Student: What surface does the binder cover on this target, a nucleoside 2-deoxyribosyltransferase from the bacterial candidate phyla? Here are the sequences.

Target: MPTIAICSSADFYEQVNEIADQLTELGYTPIVPHTAKVMKESGDYEVSHYKTWFDNADNYNKKAELMTKHFKEIEKSDSILVVNEAKHGIPNYIGPNVLMEMAIAFYLGKPIYILNELPENSAFEEELKGFMPTVLGGQLEAIQ

Starting minibinder: SEERSRRSRVFLAIAQLMVQFLVEELAELSGDPGKLTDEQKQALRAHFKVLEQFMKDHGFPDEDIDEFVQSMENLL

This is the structural model for those sequences.
Amino acid sequence: MPTIAICSSADFYEQVNEIADQLTELGYTPIVPHTAKVMKESGDYEVSHYKTWFDNADNYNKKAELMTKHFKEIEKSDSILVVNEAKHGIPNYIGPNVLMEMAIAFYLGKPIYILNELPENSAFEEELKGFMPTVLGGQLEAIQ
Amino acid sequence: SEERSRRSRVFLAIAQLMVQFLVEELAELSGDPGKLTDEQKQALRAHFKVLEQFMKDHGFPDEDIDEFVQSMENLL
């Protein structure tokens, strides 16, 4: 079963968990971000309840550990899927963490799928286009 | 190869942008623009180490890794 690492802002993790179920039904093995799994198990999708790492250095070191874990998950996957929904009125949002994960996939030569259109007027527009992602138009069935 | 060299340059550019974003975000939280606490600096160095290790594991030239590390320390 092809493995797909999902990359997303935490703001979209409820959708990410739904998308993971849909990918499984389509015959893929999704790798879901750690915190998205925690949110699903707890039933609590309030992002501020999980973003305590700004409060002290110990939480920030835990973020670095999770980043390392996710980088290794991307390395082992066949492809990545970027989930880019609207955040605070910005459509197709991609933050710097997801941008870095796309750069890793690009460096490793792994296919990059993006659920929605590339964000317009992004400070990272040139880089995003350079990654040559496959735009799915909201349709997971377009993944090959 | 030319393609691998291009991918490495893209990776380094994005890594620098991500770290710059984190530095700016943490400096705003400190309440003193442009200033990071010693604890925030240590946390950022842990992040630099993750990126540095990725580059070492994937055969980036030592010169590029050293330049990245120096750039990141200059932000602190």

Tutor: Its two helices lie across a largely helical face. The target offers a nonpolar patch around P96, L99, M100, A103 and I104, bordered by the aromatic F106, Y107, F124 and F131, and a neighboring stretch from Y60 to E75. All the structures and binding outcomes here are computed, not measured. Each step is compared with the template, meaning the best design so far.

Student: The first step is I14->T. In the binder's first helix, I14 touches target L99, M100, A103, E127 and F131. What happens?

Tutor: Predicted affinity rises, and T14 enters the template. It keeps L99 and A103 while letting go of the rest, and binder L17 gains target E127. Perhaps a smaller, more polar side chain sits more comfortably near that glutamate.

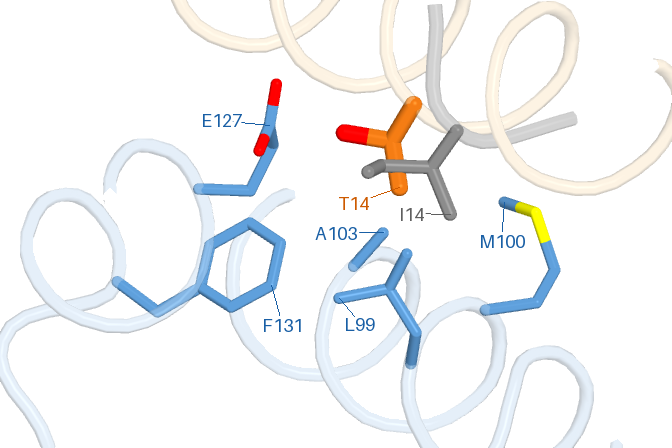
I14->T beside target L99, M100, A103, E127 and F131, with the old side chain gray, the new one orange and target residues blue. These views use one predicted model apiece and draw its polar contacts as dashes; the description keeps to bonds found in a majority of the models.

Student: Further along that helix, F21 rests against target P96 and F124. What about F21->D?

Tutor: The predicted effect is negative. D21 retains only P96, and binder R4 loses its hydrogen bond to target Y107. A short, charged side chain probably replaces the ring poorly on this nonpolar surface.

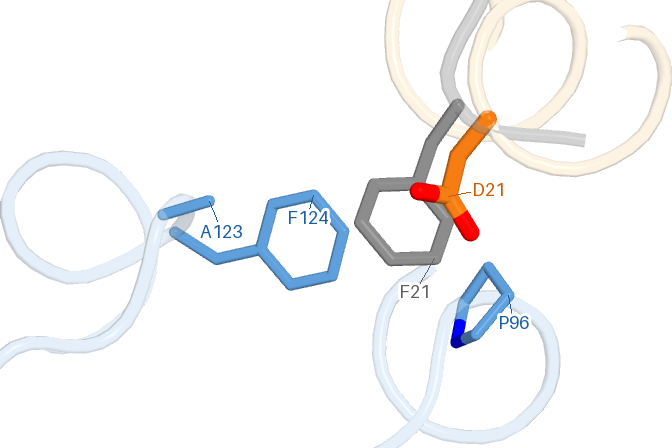
F21->D with target P96, A123 and F124.

Student: Binder R7 hydrogen-bonds to the backbone of target F106 and leans on Y107. How does R7->M fare?

Tutor: Predicted binding is reduced. Methionine reaches both rings, but its side chain cannot donate a hydrogen bond, which may be the cost. R7 stays.

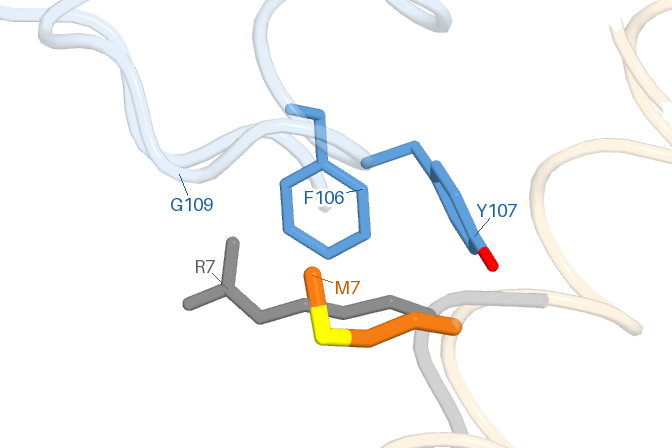
R7->M with target F106, Y107 and G109.

Student: In the second helix, A43 sits against target Y60. What does A43->G do?

Tutor: It leaves predicted binding about unchanged, so the template keeps alanine. Glycine only grazes Y60, suggesting that the methyl group contributes little.

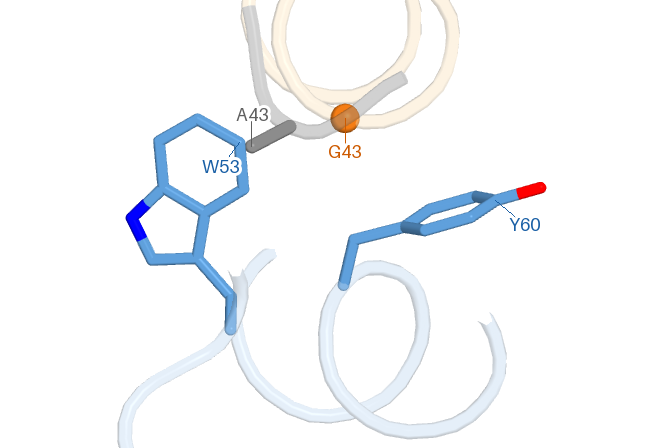
A43->G with target W53 and Y60.

Student: Next is R6->A/F11->L/E39->D. Binder R6 brushes target F106, F11 contacts M100 and Y107, and E39 lies against Y60 with a backbone hydrogen bond. What is the result?

Tutor: The predicted effect is roughly neutral, and none is retained. A6 has no consistent contact, L11 adds target A103 and I104, and D39 merely skims D55. Binder R7 also loses its hydrogen bond, and binder F54 its contact with target E75. Gains and losses may cancel, but we cannot separate them.

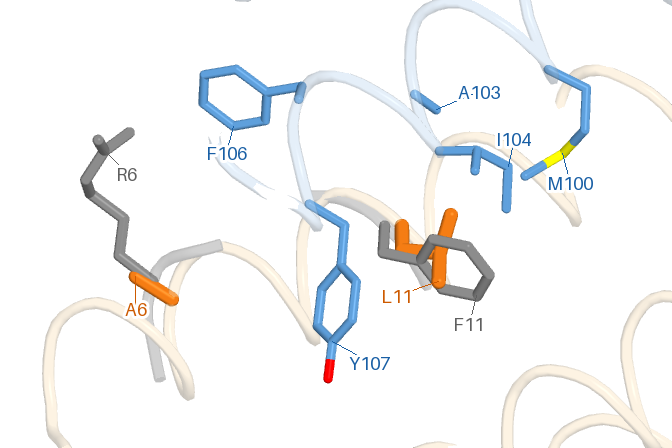
F11->L and R6->A with target M100, A103, I104, F106 and Y107.

Student: And V10->L, where the binder's valine touches target F106?

Tutor: Predicted affinity holds about level, and valine stays. Leucine extends to target E127, G130 and F131, so there is room for it, but the added contact brings no evident benefit.

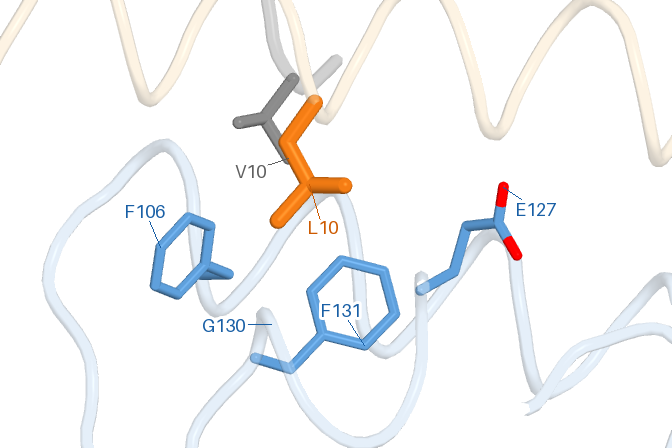
V10->L with target F106, E127, G130 and F131.

Student: What about E39->Q alone, at the binder residue with the backbone hydrogen bond to target Y60?

Tutor: Predicted binding is essentially unchanged, as is the template. Q39 loses that bond and hardly meets Y60, so neither the bond nor the negative charge seems essential.

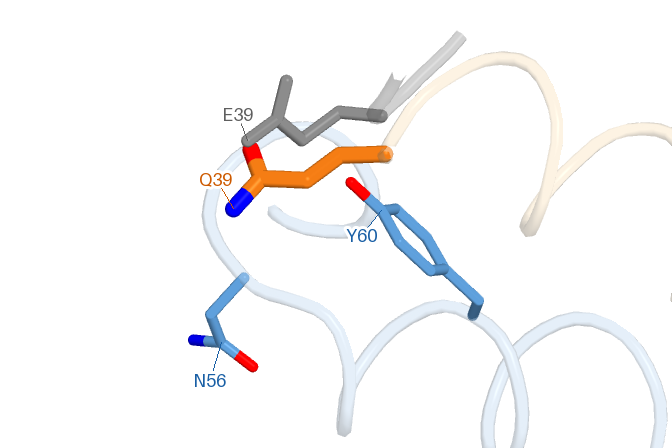
E39->Q with target N56 and Y60.

Student: Its neighbor Q40 only grazes target Y60. How does Q40->D compare?

Tutor: There is no appreciable predicted effect, and Q40 remains. Aspartate makes no lasting contact with the target, which fits a position at the margin of the interface.

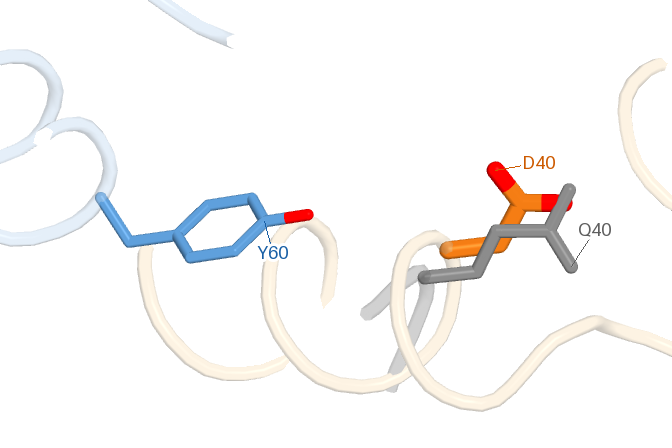
Q40->D with target Y60.

Student: The binder's F54, in the second helix, lies among target E75, I104, Y107 and L108. What follows from F54->R?

Tutor: Predicted affinity falls sharply. The binder adopts a different pose, with R54 forming a salt bridge to target E127 and a hydrogen bond to the backbone of A123. The original, mostly nonpolar site probably accommodates a charge badly, and the new polar contacts do not compensate.

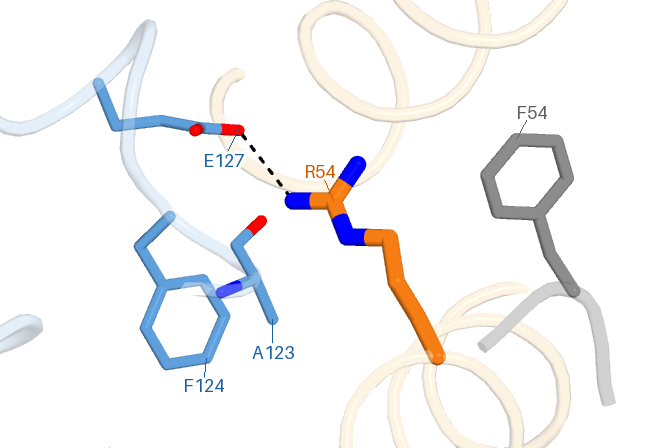
F54->R in superposed binders, with target A123, F124 and E127.

Student: Now take A15->R/Q40->S/L51->A. Binder A15 touches target M100, Q40 skims Y60, and L51 contacts M67, F71 and M100. How does that turn out?

Tutor: The predicted effect is strongly negative. No reliable pose emerges, so there are no new contacts to interpret. Putting a charge beside M100 and shrinking a leucine in a nonpolar site are both plausible causes, but neither is isolated.

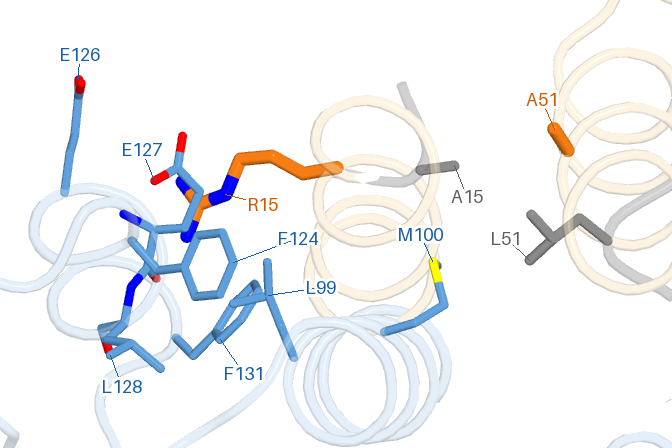
L51->A and A15->R in a superposition, with target L99, M100, F124, E127 and F131.

Student: What about F54->L, again replacing the binder ring that meets target E75, I104, Y107 and L108?

Tutor: Predicted binding is greatly reduced. Of those partners, leucine keeps only I104. Taken with the arginine result, this suggests that being hydrophobic is not enough, and that the site needs the reach and flat shape of the ring.

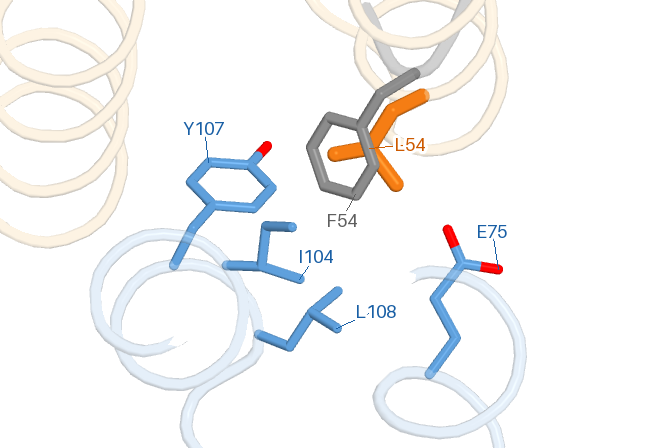
F54->L with target E75, I104, Y107 and L108.

Student: And L51->M, where the binder's leucine lies against target M67, F71 and M100?

Tutor: Predicted affinity falls, so leucine stays. M51 holds on to M100 but loses M67 and F71. The branched side chain probably fills this space better than a flexible, linear one.

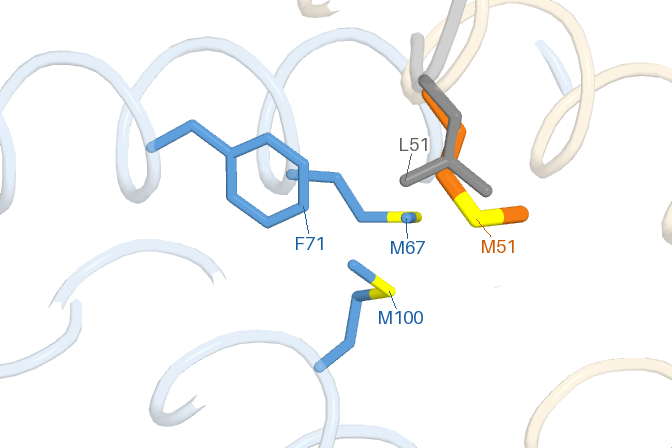
L51->M with target M67, F71 and M100.

Student: Back in the first helix, M18 contacts target P96 and M100. What does M18->A give?

Tutor: Predicted binding is improved, and A18 joins T14 in the template. Alanine touches just P96, while binder F11 gains target I104 and T14 gains F131. Less bulk may let the helix settle better, although those same gains appear in steps that bring no improvement, so they cannot be the whole explanation.

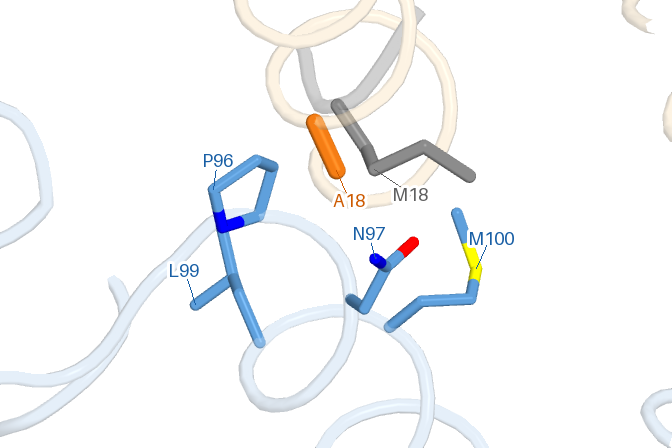
M18->A with target P96, N97, L99 and M100.

Student: Then comes A15->M/A46->K/H47->Q. Binder A15 touches target M100, A46 brushes Y60 and A64, and H47 contacts W53 and M67. What is the outcome?

Tutor: The predicted effect is positive, and all three substitutions are carried forward. M15 spans target M100 and I104, K46 lies along Y60 and N61 and hydrogen-bonds to N61, and Q47 adds K63 to the histidine's partners. Binder L51 loses target M100. Extra nonpolar contact and the new hydrogen bond could both help, but the credit belongs to the group.

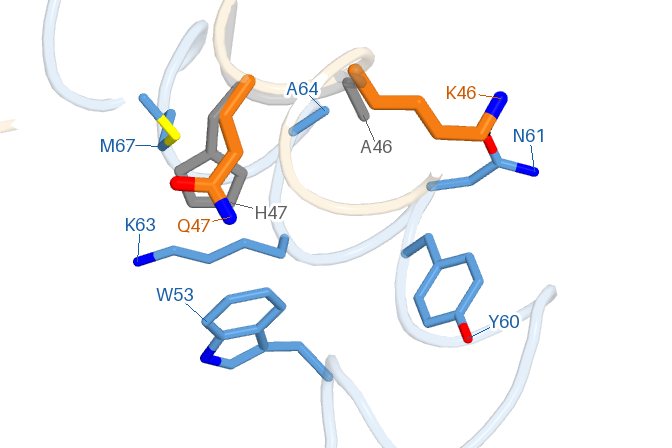
H47->Q and A46->K with target W53, Y60, N61, K63, A64 and M67.

Student: How about A18->P/L22->K/L26->A? In the template, A18 meets target P96, L99 and M100, L22 grazes P96, N97 and M100, and L26 rests on the target's W53 and F54.

Tutor: Predicted affinity falls steeply, and the template stands. The pose changes, with P18 against target F71, K22 in a salt bridge to E75, and A26 without a stable partner. Proline may distort the helix, and the other substitutions remove nonpolar side chains, so the cause could be shared.

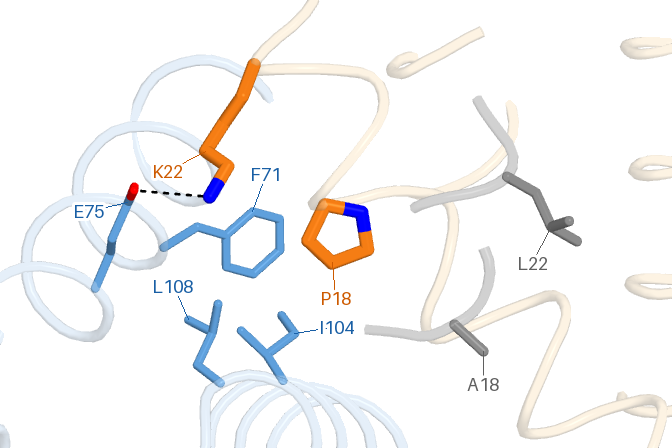
A18->P and L22->K in superposed binders, with target F71, E75, I104 and L108.

Student: And F21->D/Q40->E/A43->G? Binder F21 now contacts target P96, A123 and F124, Q40 skims Y60, and A43 touches W53 and Y60.

Tutor: Predicted binding is about unchanged, and the set is not adopted. D21 keeps P96 and F124, E40 brushes the target's F54 and Y60, and G43 scarcely reaches Y60. Aspartate at 21 is unfavorable alone on the earlier template, so its cost seems to depend on context. Keeping F124 may help, but the template and the accompanying substitutions both differ.

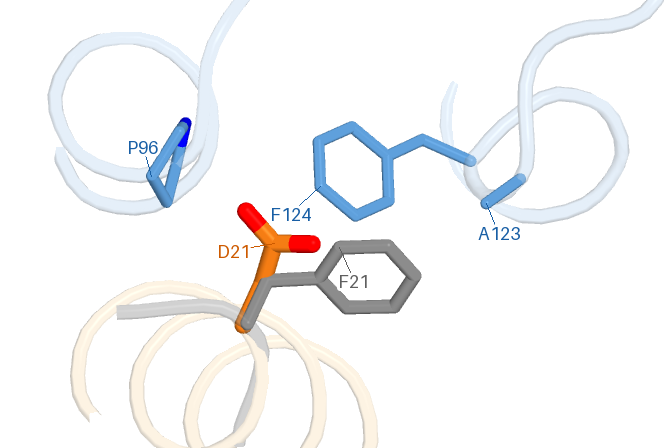
F21->D with target P96, A123 and F124.

Student: Which design is best overall?

Tutor: The one carrying I14->T/A15->M/M18->A/A46->K/H47->Q. Its predicted binding is greatly improved over the start, and its interface is modelled with confidence.

Final minibinder: SEERSRRSRVFLATMQLAVQFLVEELAELSGDPGKLTDEQKQALRKQFKVLEQFMKDHGFPDEDIDEFVQSMENLL

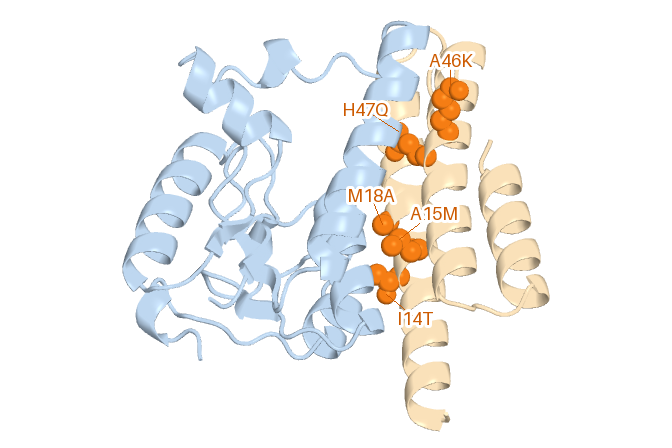
The final complex, with the target pale blue, the binder pale orange and side chains that differ from the start as orange spheres.

Student: So what does this target want from a binder?

Tutor: In the second helix, the predictions favor phenylalanine at binder position 54, against target E75, I104, Y107 and L108, and leucine at 51, against F71. In the first helix, they favor modest side chains facing the target's P96 to A103 stretch, namely threonine at 14 and alanine at 18. Arginine at 7 is preferred for its likely backbone hydrogen bond near target F106 and Y107, and phenylalanine is the safer choice at 21. M15, K46 and Q47 are favored as a set, pairing nonpolar contact at target M100 and I104 with polar side chains near N61 and K63. Binder positions 10, 39, 40 and 43 tolerate the substitutions tried.

The predictions argue against shrinking or charging binder position 54, or putting methionine at 7 or 51. Proline within the first helix and charges beside the nonpolar patch at 15 or 22 also look risky, though that evidence comes only from combined substitutions.